# Fitting a nanobody to the strands and helix of HicB

This site on a HicB family toxin-antitoxin protein from Actinomycetota poses a mixed chemical problem. A largely nonpolar helix lies beside strands where greasy side chains mingle with acids, an amide and exposed backbone. A binder has to cover the nonpolar surface while giving the polar groups partners in place of water.

The target sequence is: MSTGTTNNSLHVIANVSRDGRWWMVEVPGIGLTQARRLAEVESMARGLVAVVRDVSEDDVQVTIHYQPVDGVDVAAKLEAIEDARRLAAEYEQRVRQQTRALALALAERHVPQRDIGAVLGVSGQRAHQLLSA

The starting nanobody is: EVQLVESGGGLVQPGGSLTLSCAASGFTFSSNPIAWYRQAPGKKRELVAGIPSDGNTYYMDSVKGRFTISRDNAKNSVYLQMNSLRAEDTAVYYCAALEMGRKLKLYWGQGTLVTVSS

Computed backbone of the complex, before any changes:
């Protein structure tokens, strides 16, 4: 159960840009602040929302939207990185599924667990885990 | 003691102009972001325009091109020039100063009423 102020994670977007020696932090409709270091941007945005809306920082969820930095479209490049991570996770899941399928097929033909491990390139203990799941 | 005092509000016809002023004592504007907010009856206080200590000014979309925020550090003052005023600009306007530090502090003026009415 959340605190006595029921419900209200306040979700905000912080638009982050570089301007001179500052990271500028704009929370639309709520406020504008600045940070010297990128690592401080989320906490500064959270603090800004908290003082403007008179809420606890713990009730504020911040999503950072990067503006371009010197022509680099940070947001687009981050999206591409996340897409690549998603694809990698899908292939890792496929490896797990196919590994388990082969382990089960060999076990059904009475191949000892140590030999199943050797075929799959894993320990006998790992082969046992695959078969017990 | 930090005090922010707004002035310049009043009654104006649609299409008219006003200049709001905010003067500070006990607080140095040049080192900190300053902003104008407004609050219409029954609505949440909303950011209108902001001026950082160093860098580009910010405006909400509905006032962009009509309002201009500026500062005069020698007078420790911030201004909001409001042109082409519309009925929806009617609100109490507040100056706010954000004291940068380990924990943010937000100071508010008492507000100045702007009424846009024919």
């Amino acid at each position: 159960m959340s605190t006595g102020t029921t419900n209200n994670s306040l979700h905000v977007i912080a638009n982050v840009s570089r301007d001179g020696r500052w990271w500028m932090v704009e929370v639309p409709g709520i406020g504008l602040t600045q940070a010297r270091r990128l690592a401080e941007v989320e906490s500064m945005a959270r603090g800004l929302v908290a003082v403007v809306r008179d809420v606890s920082e713990d009730d504020v969820q911040v999503t950072i939207h990067y503006q371009p930095v010197d022509g680099v479209d940070v947001a687009a490049k981050l999206e591409a990185i996340e897409d690549a991570r998603r694809l990698a996770a899908e292939y890792e899941q496929r490896v797990r599924q196919q590994t388990r399928a082969l382990a089960l097929a060999l076990a059904e033909r009475h191949v000892p667990q140590r030999d199943i491990g050797a075929v799959l390139g894993v320990s006998g203990q790992r082969a046992h885990q695959l078969l017990s799941a | 003691e930090v005090q922010l005092v707004e002035s310049g509000g009043g009654l104006v016809q649609p299409g008219g102009s006003l200049t709001l002023s905010c003067a500070a004592s006990g607080f140095t504007f040049s080192s900190n972001p300053i902003a104008w907010y407004r609050q219409a009856p029954g609505k949440k206080r909303e950011l209108v325009a902001g001026i950082p200590s160093d860098g580009n000014t910010y405006y909400m979309d509905s006032v962009k091109g009509r309002f201009t925020i500026s500062r005069d550090n020698a007078k420790n003052s911030v201004y909001l020039q409001m042109n082409s005023l519309r009925a929806e600009d009617t609100a109490v306007y507040y100056c706010a100063a954000l004291e940068m530090g380990r924990k943010l502090k937000l100071y508010w003026g008492q507000g100045t009423l702007v009424t846009v009415s024919s």

All structures and changes in binding here come from computation, not experiment. Numbering runs sequentially along each chain rather than by an antibody scheme, and residues belong to the nanobody unless marked as the target's.

At the start, the binding loops CDR1 and CDR2 face the strands, while CDR3 covers the helix. Framework residues Y37, R45 and L47 form hydrogen bonds to target I30, R53 and G29, respectively.

## Variant 1

I51V+N56H+M100Q+L106V leaves predicted affinity about unchanged. H56 loses the hydrogen bonds to target D19, and the shorter V106 keeps target V51 but no longer reaches target V52. Q100 trades target M44 for W22, while position 51 hardly participates. New contacts, including a hydrogen bond from the S31 backbone to target Q34, may offset the losses. The starting design stays.

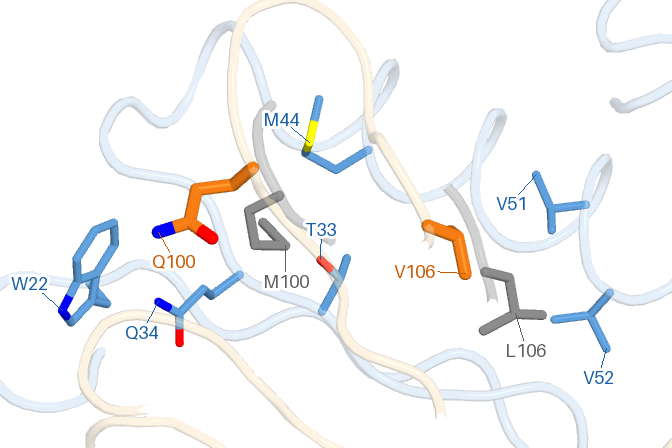
M100Q and L106V with target W22, T33, Q34, M44, V51 and V52, showing old side chains in gray, new ones in orange and target residues in blue. Here and below, any dashes link polar atoms that lie close in one sampled model; the description keeps to bonds found in a majority of the models.

## Variant 2

S53D+N56D+Y58R+L106I underperforms the start by a wide margin in silico. Originally, S53, N56 and Y58 form hydrogen bonds to target Q34, D19 and E26. Adding acids near target D19 could cause repulsion, but the variant cannot be placed reliably on the target, and no single mutation can be blamed.

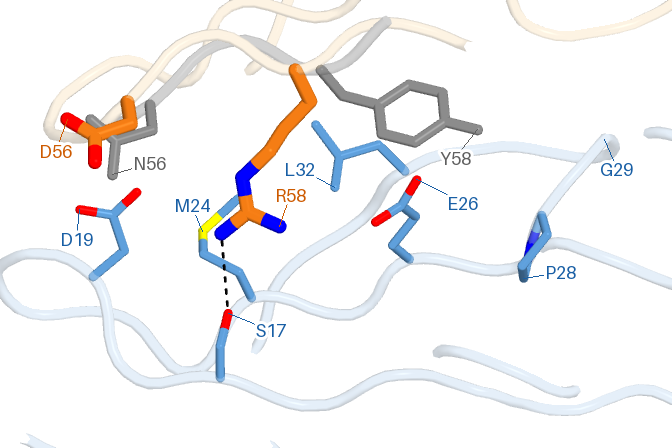
Y58R and N56D, with target residues including D19, M24, E26 and L32.

## Variant 3

L106Y is expected to reduce affinity sharply. Leucine rests against target V51 and V52 on the helix, whereas the tyrosine variant yields no trustworthy bound model. A rigid ring with a polar tip plausibly suits this small aliphatic patch poorly.

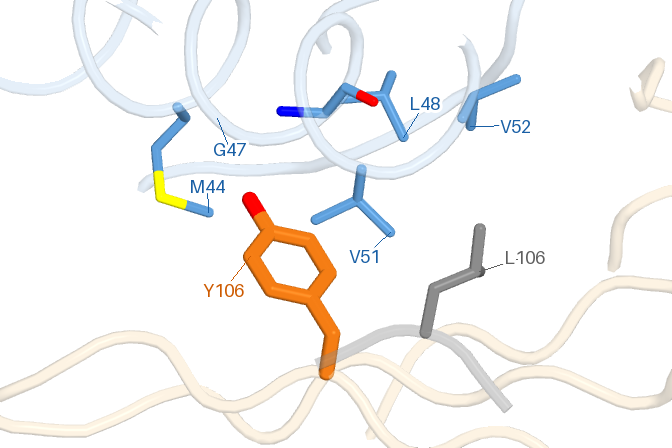
L106Y with target M44, G47, L48, V51 and V52.

## Variant 4

P33I outperforms the start in silico. In CDR1, proline contacts only target Q34, while isoleucine spans target L32, T33 and Q34. Broader coverage of the strand appears to outweigh losses elsewhere, including the S53 backbone hydrogen bond to target Q34. P33I is carried forward.

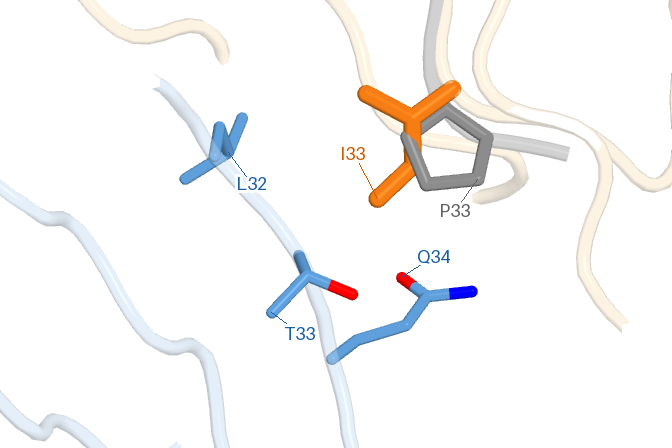
P33I with target L32, T33 and Q34.

## Variant 5

With S53P+D54G+N56S+L104I, computed affinity roughly matches the best design so far. P53 gives up a hydrogen bond to target Q34, and G54 loses both a salt bridge to target R21 and a hydrogen bond to target W22. However, S56 still bonds to target D19, and I104 covers the same helix residues as leucine. The lost polar contacts seem dispensable or compensated. None of these mutations is kept.

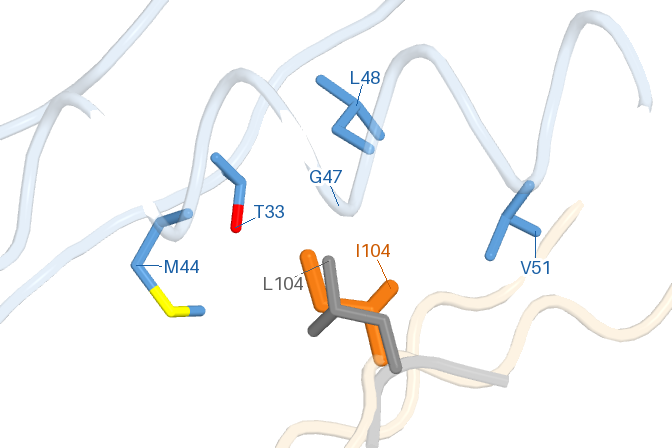
L104I with target T33, M44, G47, L48 and V51.

## Variant 6

G55N+Y58N brings a large drop in predicted affinity. Y58 both lies against target E26 and forms a hydrogen bond with it; the smaller asparagine does neither and contacts target L32 instead. That loss is a plausible cause, although replacing G55, which grazes target D19, may also contribute.

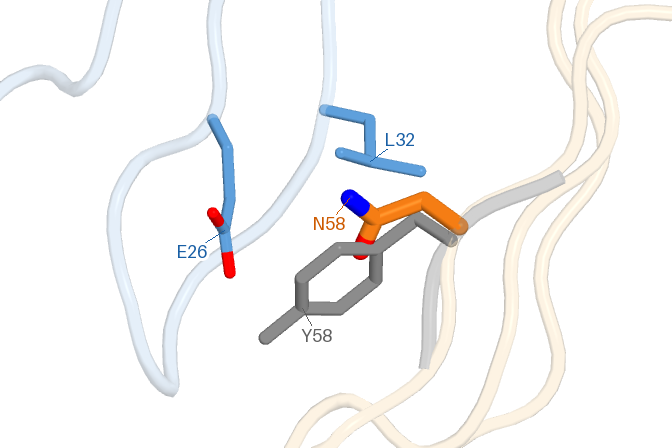
Y58N with target E26 and L32.

## Variant 7

G55Y underperforms the best design so far in silico. Glycine only brushes target D19 and tyrosine finds no lasting partner, so contacts explain little. CDR2 may need a backbone shape here that glycine adopts most easily, which would also fit variant 6.

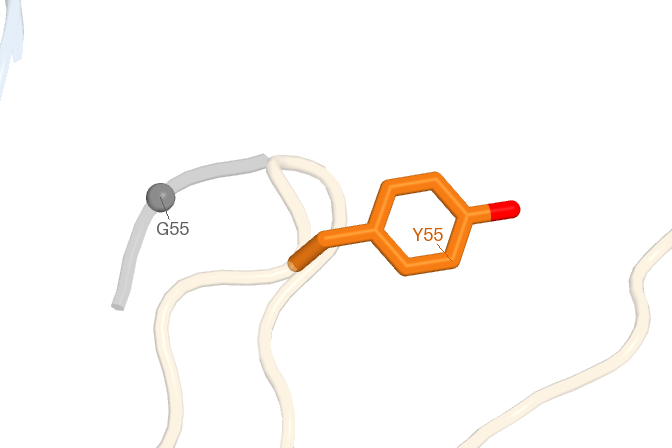
G55Y, with the old binder laid onto the new pose and no target residue near enough to draw.

## Variant 8

D54S+L104R is expected to reduce affinity. S54 exchanges the links to target R21 and W22 for a hydrogen bond to target D19. R104 gains hydrogen bonds to target S43, but both it and L98 lose contact with target L48. Since variant 5 tolerates losing D54, a charge on the nonpolar helix face is the likelier problem, though it is not tested alone.

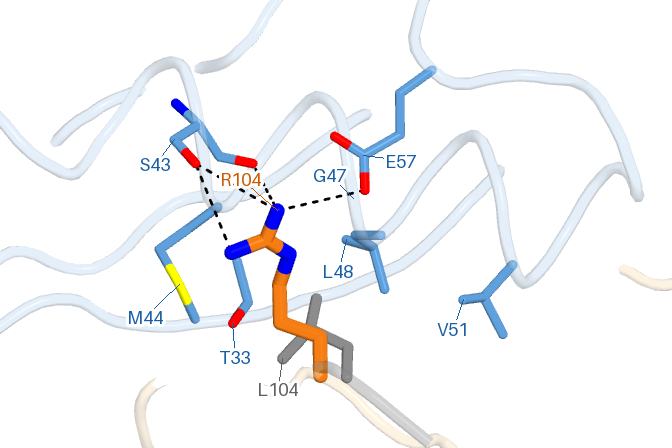
L104R with target residues including S43, M44, G47 and L48.

## Variant 9

P52W+M100Q outperforms the best design so far in silico. Where proline touches only target M24, tryptophan spreads across target M24, E26, L32 and Q34 and forms a hydrogen bond to the backbone of target T33. Q100 retains contact with target M44 while bonding to target T33 and the backbone of target Q34.

Both side chains combine surface coverage with polar pairing, which probably suits these mixed strands. Their contributions cannot be separated, and both join P33I.

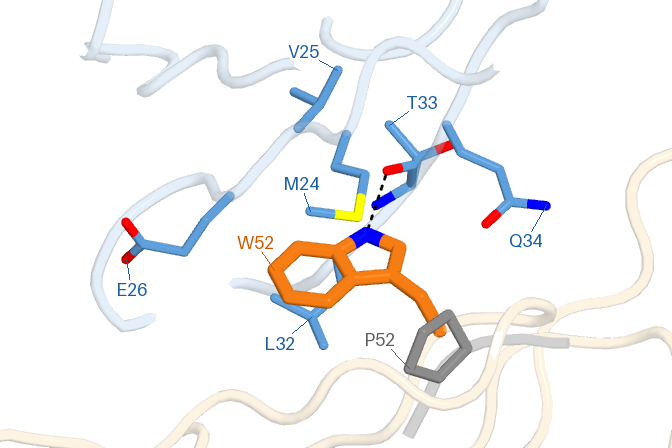
P52W with target M24, V25, E26, L32, T33 and Q34.

## Variant 10

N56S+L104M makes little difference to predicted affinity. Serine preserves the hydrogen bond to target D19 but loses contact with target M24. Methionine adds target M44 to the G47 and L48 that leucine covers on the helix. The changes may cancel, or both may be minor, and neither is adopted here.

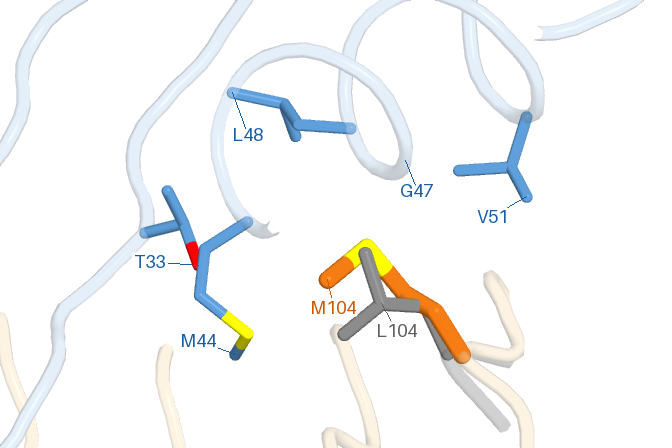
L104M with target T33, M44, G47, L48 and V51.

## Variant 11

S53I performs on a par with the best design so far in silico. Its backbone still bonds to target Q34, while nonpolar contact replaces the serine side chain's hydrogen bond, suggesting that the hydroxyl is optional. Q100 also loses touch with target M44. The design from variant 9 stays.

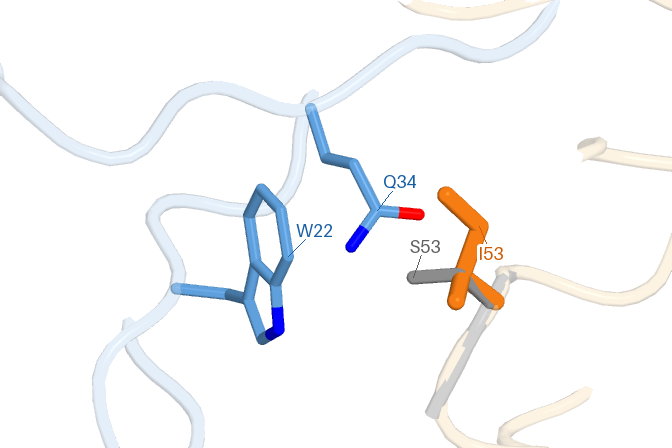
S53I with target W22 and Q34.

## Variant 12

For I34M+W52Y+Q100M+G101D, the expectation is reduced affinity. Y52 loses target E26 and bonds to the target backbone at V25 instead of T33. M100 cannot make glutamine's hydrogen bonds, and S53 also loses its bonds to target Q34. This thinner polar network may explain the decline, though M34 and D101, which make no stable target contact, could act indirectly.

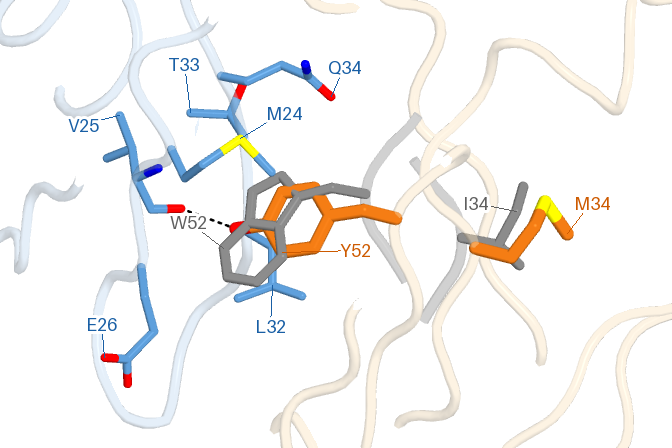
W52Y and I34M with target M24, V25, E26, L32, T33 and Q34.

## Variant 13

W52Y+D54G holds computed affinity about level. Tyrosine makes the same contacts as in variant 12, this time with Q100 retained. In the best design so far, D54 sits near the like charge of target D19, so removing it might offset the smaller ring and the loss of the N56 hydrogen bond. Alternatively, tyrosine may simply be adequate. The pair is not kept.

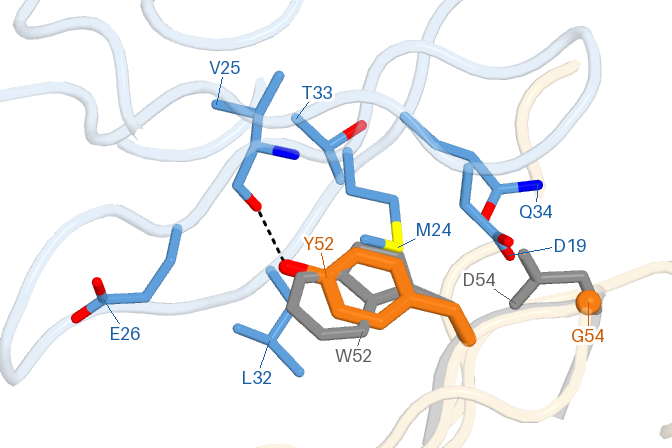
W52Y and D54G with target residues including D19, M24, V25, L32 and Q34.

## Variant 14

S53I+D54G+G101E+L104M is expected to enhance affinity. I53 lies against target W22 and Q34 while keeping its backbone hydrogen bond, and G54 removes the acid near target D19. M104 extends helix coverage from target G47 and L48 to include M44 and V51. E101 has no persistent target partner.

S53I, D54G and L104M each appear earlier in neutral variants, so small benefits may be adding up, or E101 may help in a way the contacts do not show. All four are carried forward.

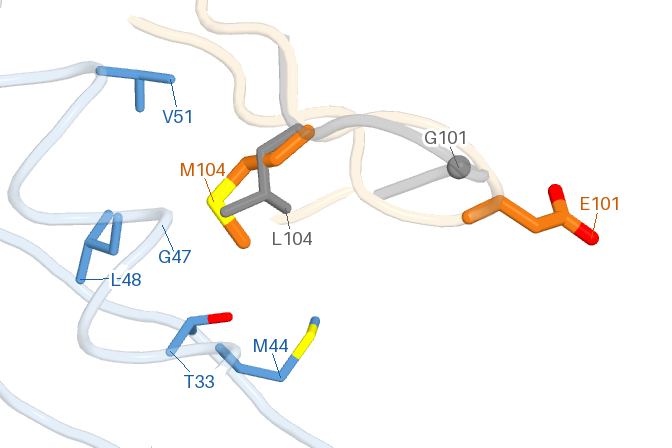
L104M and G101E with target T33, M44, G47, L48 and V51.

## Variant 15

W52Y+Y58W+Q100M+L106W underperforms this updated design in silico. Hydrogen bonds disappear between position 52 and target T33, position 58 and target E26, and position 100 and target T33 and Q34. W106 still contacts target V51 and V52, but framework R45 and L47 lose their backbone hydrogen bonds. Much of the packing survives, suggesting that it cannot replace the polar pairing.

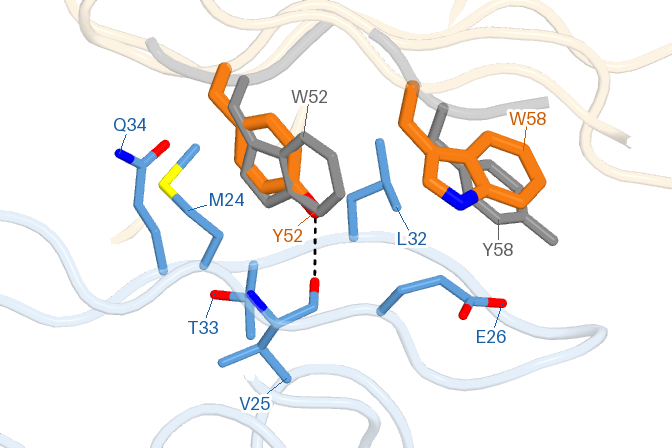
W52Y and Y58W with target M24, V25, E26, L32, T33 and Q34.

## Variant 16

W52Q+I53H+Y58H+Q100W is expected to reduce affinity greatly. Q52 reaches only target M24 and Q34, H53 disengages, and W100 makes contact without glutamine's hydrogen bonds. Framework K44 also approaches the like charge of target R53. Because H58 preserves tyrosine's contacts, the damage probably comes mainly from the other changes.

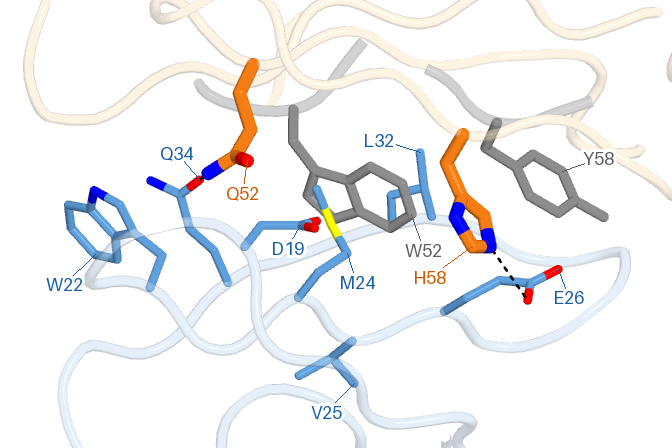
W52Q and Y58H with target residues including M24, V25, E26, L32 and Q34.

## What this target wants

The best design overall is variant 14, which carries P33I+P52W+S53I+D54G+M100Q+G101E+L104M. It far outperforms the start in silico, and its interface is modelled with confidence.

Its sequence is: EVQLVESGGGLVQPGGSLTLSCAASGFTFSSNIIAWYRQAPGKKRELVAGIWIGGNTYYMDSVKGRFTISRDNAKNSVYLQMNSLRAEDTAVYYCAALEQERKMKLYWGQGTLVTVSS

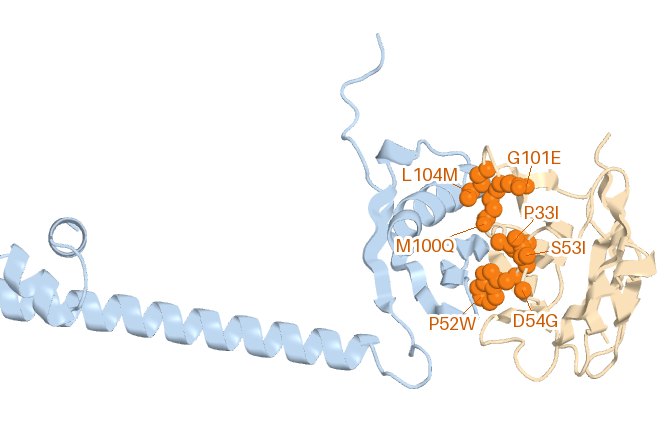
The final complex, with the target in pale blue, the binder in pale orange and side chains that differ from the start as orange spheres.

On the strands, the predictions favor broad coverage combined with hydrogen bonding. That means branched, nonpolar isoleucine at 33, a large aromatic at 52, glutamine at 100 to pair with target T33 and Q34, and tyrosine at 58 to engage target E26. Position 53 accepts serine or isoleucine, and 56 a small, neutral partner for target D19.

On the helix, they favor flexible or aliphatic nonpolar side chains: leucine at 98 and 106, and methionine or a similar residue at 104. Framework Y37, R45 and L47 retain their original hydrogen bonds.

The predictions argue most directly against tyrosine at 55 or 106. With less certainty, because the mutations come in groups, they also discourage acids near target D19, arginine at 104, and trading the hydrogen bonds of 52, 58 and 100 for bulk alone.